Q: What is the target?

A: A toxin of the RelE/ParE family, from a type II toxin-antitoxin system of Yokenella regensburgei. The binder is an antibody Fv, with a heavy and a light variable domain.

Q: Here is the target sequence: MMKYLSFIETPLFSRDRHSVMEEDEFQELQSYLLEHHEHGYVIAGTGGCQKIRWSRRNVAGKRGGIRVIYYVRLCSEKIYLLMVYPKNVKDDLTEKEKQAIAKVIHTLR

And the starting antibody: VH: QVQLVQSGAEVKKPGSSVKVSCKASGGTFSRYVISWVRQAPGQGLEWMGGIFPFVDGTNYAQKFQGRVTITADESTSTAYMELSSLRSEDTAVYYCARERLRLYTNRLDYWGRGTLVTVSS VL: DIQMTQSPSTLSASVGDRVTITCRASEGILDQLAWYQQKPGKAPKLLIYKADTLQSGVPSRFSGSRSGTEFTLTISSLQPDDFATYYCQQLLKTPKTFGGGTKVEIK

Computed backbone of the complex, before any changes:
């Protein structure tokens, strides 16, 4: 029996999302994650967080990439949206950032 | 704008089934969960389950698992709730409501008027 | 299942009174709580979502707050239109349980 997942945004995600995508594109990102969340890259050292690449439609028609960091907790039917940022601002998470995310994930249990 | 139009009142005998419809207009049907909530006379609200048409996914309250079936028809923008093996305790007003799945928008923001289902011998 | 303990079950008040209604969740639900108003024979009406955010078109005399797992609906100055039953609902986990309701009656 198929269940549906729903979303929870961290305050950090909500703040930064407004600077990187419009509401309509955010709805498309959510639709993508509902179907494809299992295909994200698992980030070592974070307690199971995943990363995907997202191509923004409205950034001057460029294939400008952003990264979305999320955590799926199937037992509560949730996708936690943790971070979002443009690729040109940040390449990969630092070890300090990975540790901070791991702490956040621990509190979501 | 957003409207949820439910089917009319029904009188049923114990042991039978009822199927209530909820037609949505004024929005993109597939992008929202349609939730079903019932209220027995003089009682509080009880969440039964919901359907997210985009993924054809359903979540049910365990209390109703095995007796309730929630479906949707995207071509008519209509959700259905079917409750089987009816008992007198199932006498209630059955509401459909629209639910958003985001943290900052999760809420039942639009409700149907309700469908009274009366179960009596 | 997350239990939502709502209090009081009934309260009597006069026009102009400050009214406070409380819901306590049996476990953490973050800010995933909504408040609804229901009048006899009518469907519930959304007042507040995300614990403290007013739904569009709802008068500013309504407000919500959160302290841990305890949530409060406040009506700063009760109006005649506010005599109704109020429900909280958690929307974090299935089933999306409601509190038992608070009937606000004229004194």
């Amino acid at each position: 029996m198929m269940k549906y997942l729903s979303f929870i945004e961290t305050p950090l995600f909500s703040r930064d999302r407004h600077s990187v995508m419009e509401e309509d594109e955010f709805q498309e990102l959510q639709s993508y994650l509902l179907e494809h969340h299992e295909h994200g890259y698992v980030i070592a050292g974070t307690g199971g967080c995943q990363k995907i690449r997202w191509s923004r439609r409205n950034v001057a028609g460029k294939r400008g990439g952003i990264r979305v960091i999320y955590y799926v907790r199937l037992c509560s039917e949730k996708i936690y949206l943790l971070m979002v940022y443009p690729k040109n601002v940040k390449d990969d998470l630092t070890e300090k950032e990975k540790q901070a995310i791991a702490k956040v994930i621990h509190t979501l249990r | 704008q957003v409207q949820l139009v439910q089917s009319g009142a029904e009188v049923k005998k114990p042991g039978s089934s009822v199927k209530v419809s909820c037609k949505a207009s004024g929005g993109t049907f597939s992008r929202y969960v349609i939730s079903w909530v019932r209220q027995a006379p003089g009682q509080g609200l009880e969440w039964m389950g919901g359907i997210f048409p985009f993924v054809d996914g359903t979540n049910y309250a365990q209390k109703f698992q095995g007796r309730v079936t929630i479906t949707a028809d995207e071509s008519t923008s209509t959700a259905y709730m079917e409750l089987s093996s009816l008992r007198s305790e199932d006498t209630a007003v059955y509401y459909c409501a629209r639910e958003r799945l985001r943290l900052y928008t999760n809420r039942l923001d639009y409700w149907g008027r309700g469908t009274l289902v009366t179960v009596s011998s | 299942d997350i239990q939502m303990t709502q209090s009081p079950s009934t309260l009597s008040a006069s026009v102009g009174d400050r009214v406070t209604i409380t819901c306590r969740a049996s476990e953490g639900i973050l800010d995933q709580l909504a408040w609804y108003q229901q009048k006899p024979g009518k469907a519930p009406k959304l007042l507040i979502y995300k614990a403290d955010t007013l739904q569009s078109g709802v008068p500013s005399r309504f407000s919500g707050s959160r302290s841990g797992t305890e949530f409060t609906l406040t009506i700063s100055s009760l109006q005649p239109d506010d005599f109704a039953t109020y429900y909280c609902q958690q929307l974090l986990k299935t089933p999306k349980t409601f509190g038992g309701g608070t009937k606000v009656e004229i004194k």

Where is the site?

A: It spans the target's N-terminal tail and first strand, the helical stretch from Glu23 to Glu35, and a strand carrying Glu77 and Lys78. Numbering is sequential along each chain, with no antibody scheme. All structures and changes in binding here are computed, not measured. Each trial is compared with the parent, the best design up to that point.

Q: What does heavy Leu103Pro do?

A: It brings a predicted gain and becomes the parent. In CDR-H3, the leucine lies against target Glu9, whereas the proline meets target Phe26 and hydrogen-bonds through its backbone to Gln30. Heavy Arg102 also leaves the like charge of target Arg17. Proline restricts the backbone, which may settle the loop against the helix.

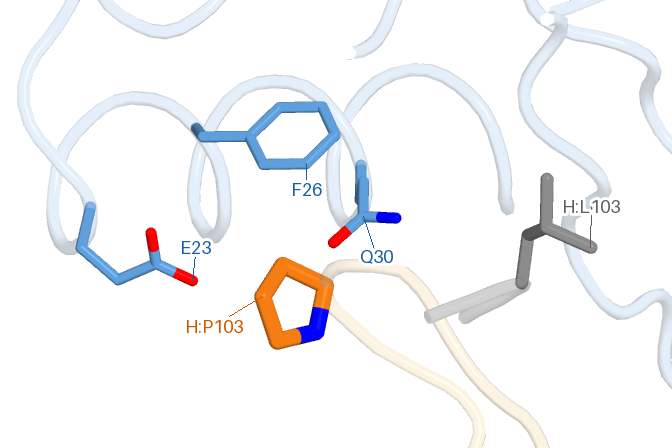
Heavy Leu103Pro, with the old binder overlaid on the new pose, the old side chain gray, the new one orange, and target Glu23, Phe26 and Gln30 blue. In every panel, a dashed line is a polar contact in that particular model; the description keeps to bonds found in a majority of the models.

Q: And heavy Thr58Lys/Arg102Gly?

A: A predicted loss. Lys58 keeps threonine's contact with target Met1 and its backbone bond to Met2, and position 102 only grazes the target before and after. Elsewhere, heavy Val55 leaves target Tyr4, and heavy Tyr104 loses a backbone bond to target Glu9. Glycine may loosen CDR-H3, but neither mutation is isolated.

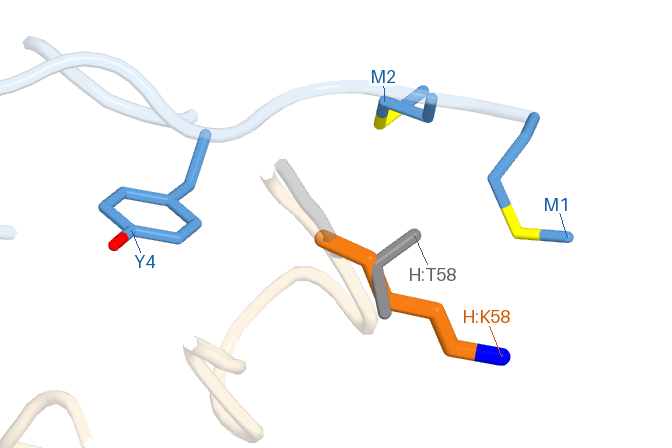
Heavy Thr58Lys with target Met1, Met2 and Tyr4.

Q: What about heavy Tyr104Gly?

A: The prediction is a loss. The tyrosine rests against target Glu9 and bonds to it through the backbone, while glycine merely skims Phe7 to Glu9. Heavy Thr58 and Leu101 also lose target Met1 and Ser6, respectively, suggesting that the ring steadies more than its own patch.

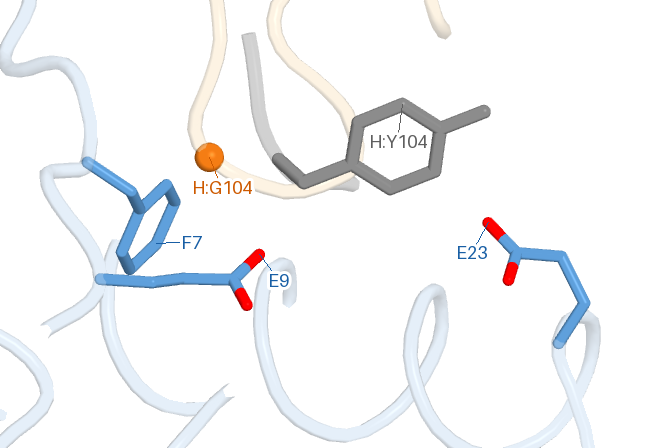
Heavy Tyr104Gly with target Phe7, Glu9 and Glu23.

Q: How does heavy Gly57Ile/Pro103Thr fare?

A: It gives a large predicted loss, with no reliable placement of the antibody. In the parent, Gly57 of CDR-H2 sits close to the target's tail, where isoleucine may not fit, and Pro103 meets target Phe26 and Gln30. Either mutation could be responsible.

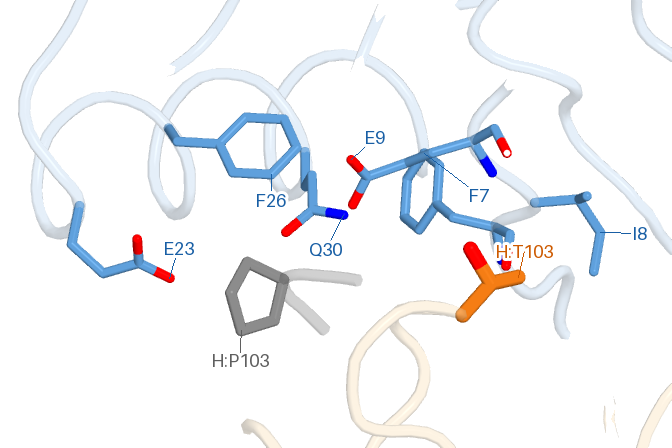
Heavy Pro103Thr overlaid on the parent's pose, with target Phe7 to Glu9, Glu23, Phe26 and Gln30.

Q: And heavy Gly57Ala/Leu101Pro?

A: Another large predicted loss, and the binding position is again uncertain. The parent's Leu101 touches target Ser6, and proline there could distort CDR-H3. Both pairs that replace Gly57 fare badly, hinting that glycine's small size or backbone freedom matters, though each includes a second mutation.

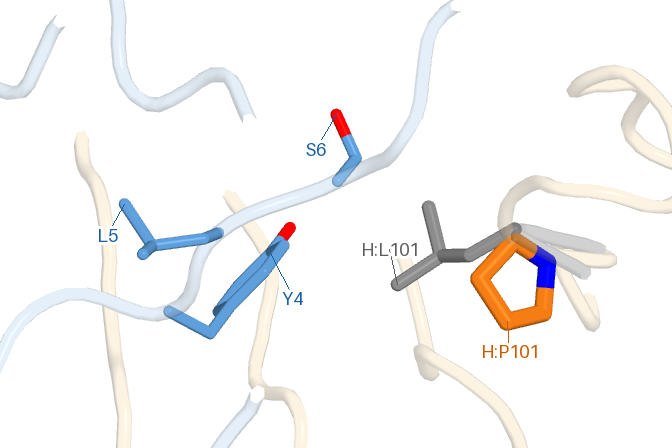
Heavy Leu101Pro overlaid on the parent's pose, with target Tyr4, Leu5 and Ser6.

Q: What happens with heavy Ile51Met/Asn106Lys?

A: A large loss is predicted. The parent's Ile51 brushes target Tyr4, and its Asn106 brushes the first strand and Lys78. In the variant, Met51 meets target Arg57 and Lys106 forms a salt bridge with target Glu35. These contacts belong to a different pose, so they do not add to the old interface.

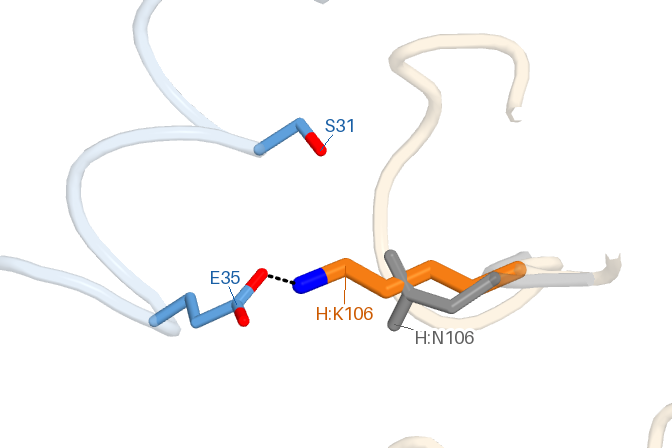
Heavy Asn106Lys, with the old binder overlaid on the new pose, beside target Ser31 and Glu35.

Q: What of heavy Phe52Leu/light Leu91His?

A: The pair earns a predicted gain and is carried forward. Leu52 keeps target Tyr4 but gives up Leu34, and light His91 preserves a backbone bond to target Lys78. Heavy Tyr104 now nestles against target Phe7, Gln30 and Leu34, dropping its bond to Glu9, while heavy Val55 and Leu101 lose target Tyr4 and Ser6. The smaller leucine may make room for the tyrosine, but the credit cannot be divided.

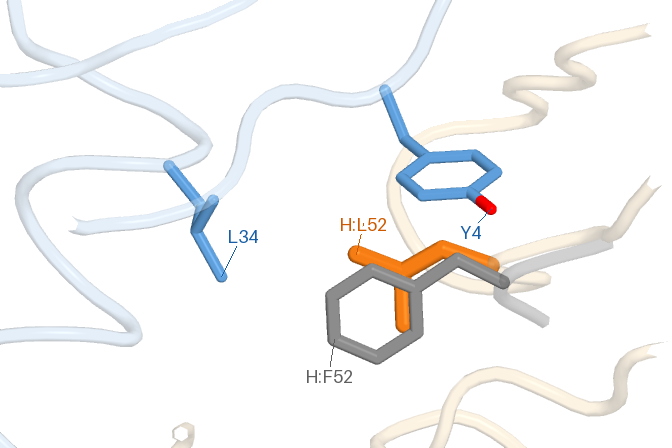
Heavy Phe52Leu with target Tyr4 and Leu34.

Q: And heavy Leu52Ile/Asn59Ser?

A: That is a predicted loss. Ile52 touches both target Tyr4 and Leu34. Ser59 hydrogen-bonds to target Glu77, but lacks asparagine's bond to the Tyr4 backbone and its contact with Lys3. Heavy Thr58 also loses its backbone pairing with target Met2. A looser hold on the tail plausibly outweighs the new contacts.

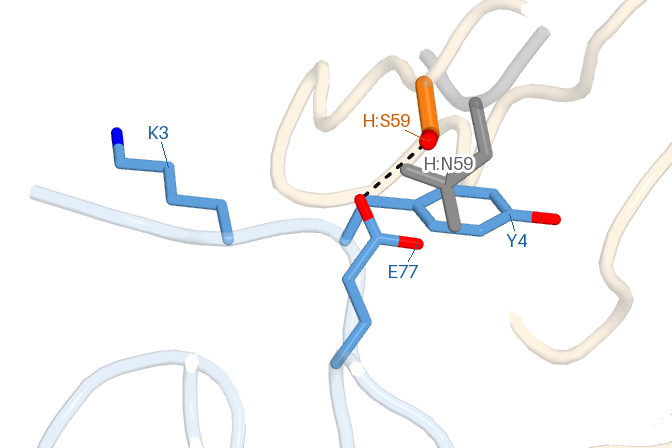
Heavy Asn59Ser with target Lys3, Tyr4 and Glu77.

Q: What does light Leu92Pro do?

A: It causes a large predicted loss. The CDR-L3 backbone bond from this position to target Lys78 disappears, perhaps because proline reshapes the loop. Heavy Tyr104 also comes away from target Phe7, Gln30 and Leu34. A salt bridge from heavy Arg102 to target Glu23 appears, but does not compensate.

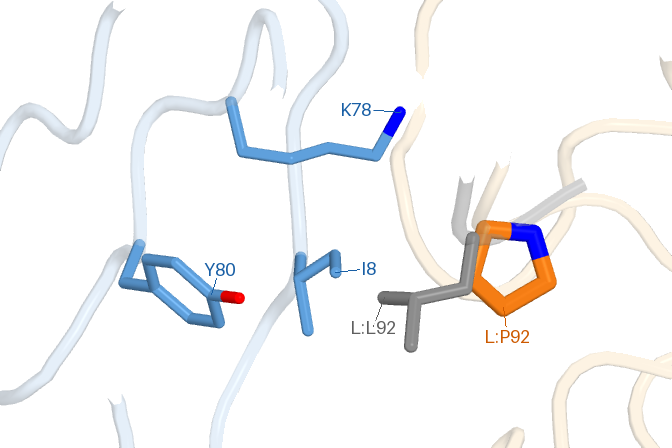
Light Leu92Pro with target Ile8, Lys78 and Tyr80.

Q: How about heavy Arg100Lys/Arg102Pro?

A: A predicted gain makes this the new parent. Position 100 has no lasting target contact with either residue. Arg102 lies against target Glu23 and Gln27, and Pro102 against Glu23 and Phe26. Heavy Pro103 gives up Phe26 but recovers its bond to target Gln30, and heavy Tyr104 pairs backbones with target Phe7. Adjacent prolines may hold the loop in a fitting shape, although Lys100 could contribute indirectly.

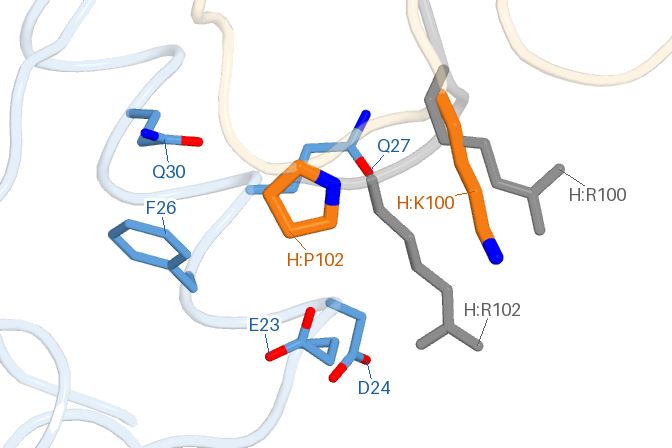
Heavy Arg102Pro and Arg100Lys with target Glu23, Asp24, Phe26, Gln27 and Gln30.

Q: And heavy Leu101Phe?

A: The result is a predicted loss. Leucine leans on target Gln27, whereas phenylalanine finds no stable partner, and heavy Pro102 loses target Phe26. Heavy Arg31 and Tyr60 pick up target Ser31 and Met1, but the larger ring seems to unsettle the fit against the helix.

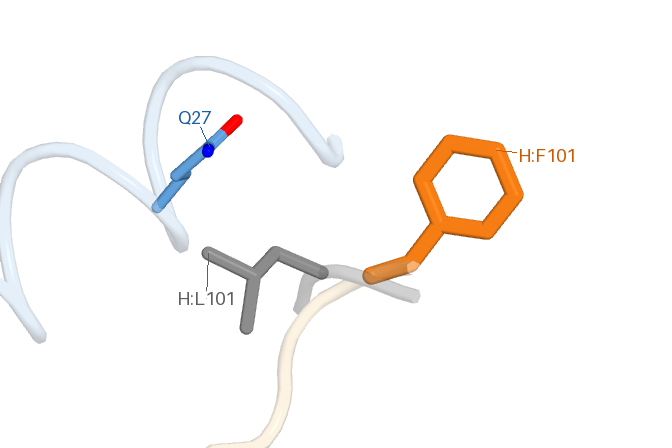
Heavy Leu101Phe with target Gln27.

Q: What comes of heavy Leu52Val/Pro102Thr?

A: A large predicted loss. Val52 still touches target Tyr4. Thr102 exchanges the proline's contacts with target Glu23 and Phe26 for a hydrogen bond to Gln27, and light Lys50 gains one to target Ser14. The added bonds apparently cannot replace the proline's fit or stiffness, though the shorter valine may share the cost.

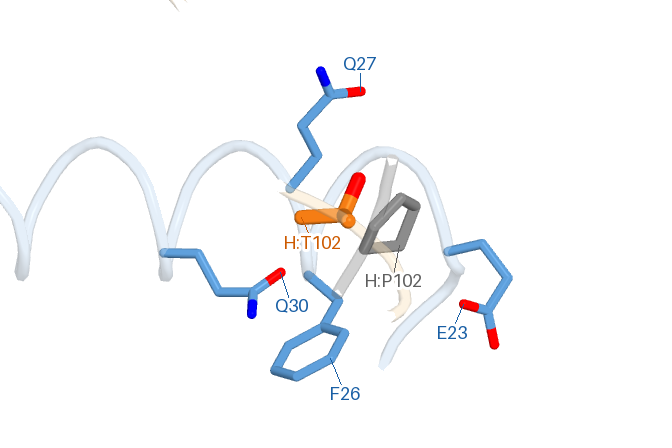
Heavy Pro102Thr with target Glu23, Phe26, Gln27 and Gln30.

Q: And heavy Ile51Trp/Leu52Met?

A: The predicted loss is large, and no trustworthy arrangement emerges. In the parent, Leu52 lies against target Tyr4 and Ile51 only brushes it. A bulky tryptophan might deform CDR-H2, but there are no dependable new contacts to show why.

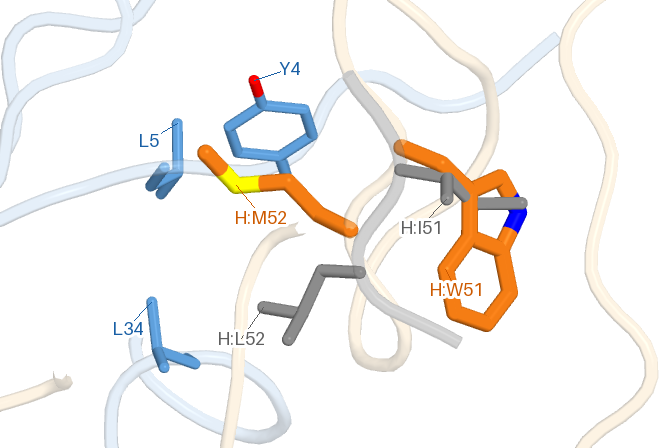
Heavy Leu52Met and Ile51Trp overlaid on the parent's pose, with target Tyr4, Leu5 and Leu34.

Q: What about heavy Asn59Asp/light Leu30Thr?

A: This also yields a large predicted loss. Asp59 gains a salt bridge with target Lys3, but sits near the like charge of Glu77 and lacks the amide that donates a hydrogen bond to the Tyr4 backbone. Light Thr94 loses its bond to target Glu77, and light Thr30 gives up leucine's faint contacts with target Ile8, Tyr80 and Leu108. The aspartate is the likelier cause, though it is not tested alone.

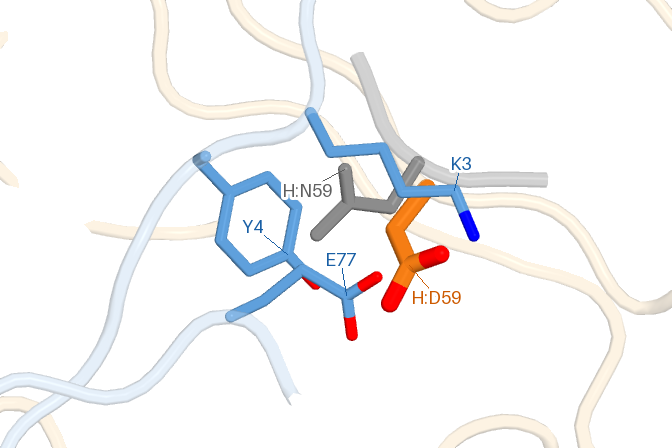
Heavy Asn59Asp with target Lys3, Tyr4 and Glu77.

Q: What does heavy Tyr104Gly do in the current parent?

A: It is again a predicted loss. Here the tyrosine pairs backbones with target Phe7, fits against Phe7, Gln30 and Leu34, and hydrogen-bonds to Ser31. Glycine only skims the strand, and heavy residues 101 to 103 each lose a helix contact. The ring appears to anchor the whole loop.

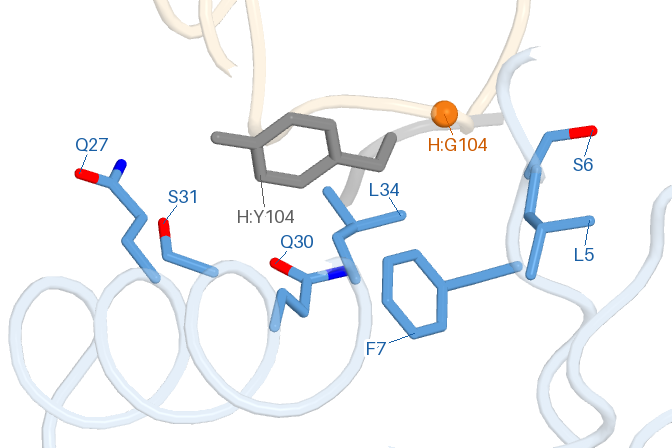
Heavy Tyr104Gly with target Leu5 to Phe7, Gln27, Gln30, Ser31 and Leu34.

Q: And heavy Phe54Tyr/light Thr94Trp?

A: Together they produce a large predicted loss. Tyr54 gains a hydrogen bond to target Glu35 but leaves Leu34. Light Trp94 keeps a bond to target Glu77 and reaches Tyr4. Meanwhile, heavy Pro103 loses its bond to target Gln30, and heavy Tyr104 leaves target Phe7. The added bulk may shift CDR-H3, but neither mutation can be singled out.

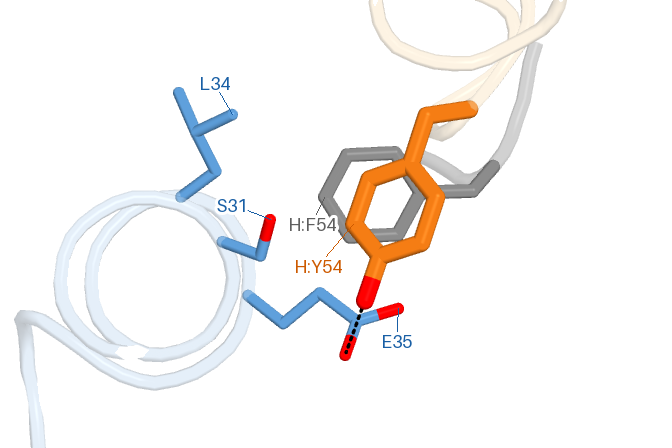
Heavy Phe54Tyr with target Ser31, Leu34 and Glu35.

Q: Which design is best overall?

A: The one combining heavy Phe52Leu/Arg100Lys/Arg102Pro/Leu103Pro with light Leu91His. It shows a large predicted gain over the start, with a confidently modelled interface.

Its sequence is: VH: QVQLVQSGAEVKKPGSSVKVSCKASGGTFSRYVISWVRQAPGQGLEWMGGILPFVDGTNYAQKFQGRVTITADESTSTAYMELSSLRSEDTAVYYCAREKLPPYTNRLDYWGRGTLVTVSS VL: DIQMTQSPSTLSASVGDRVTITCRASEGILDQLAWYQQKPGKAPKLLIYKADTLQSGVPSRFSGSRSGTEFTLTISSLQPDDFATYYCQQHLKTPKTFGGGTKVEIK

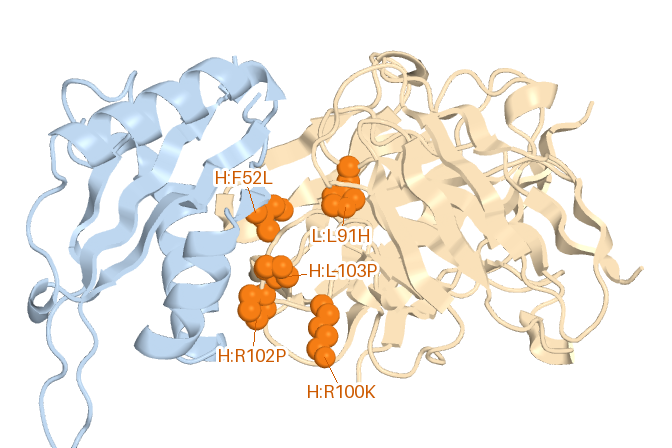
The whole final complex, with the target pale blue, the binder pale orange and side chains that differ from the start as orange spheres.

Q: What does this target want from a binder?

A: The predictions favor a firm CDR-H3, with prolines at heavy 102 and 103 and leucine at 101 against the target's helix, and tyrosine at 104 bridging helix and strand. They favor hydrophobic heavy Val33 and Leu52 around target Tyr4, and heavy Phe54 against target Leu34. Heavy Thr58 and a neutral amide at 59 hold the backbone of the target's tail. Light 91 and 92 engage target Lys78, and the small, polar light Thr94 bonds to target Glu77.

Single mutations argue against glycine at heavy 104, phenylalanine at heavy 101 and proline at light 92. Paired ones suggest, less firmly, keeping heavy Gly57 and Ile51 and avoiding a negative charge near target Glu77. An added salt bridge or hydrogen bond is not favored when it costs the existing backbone bonds or the seating of CDR-H3.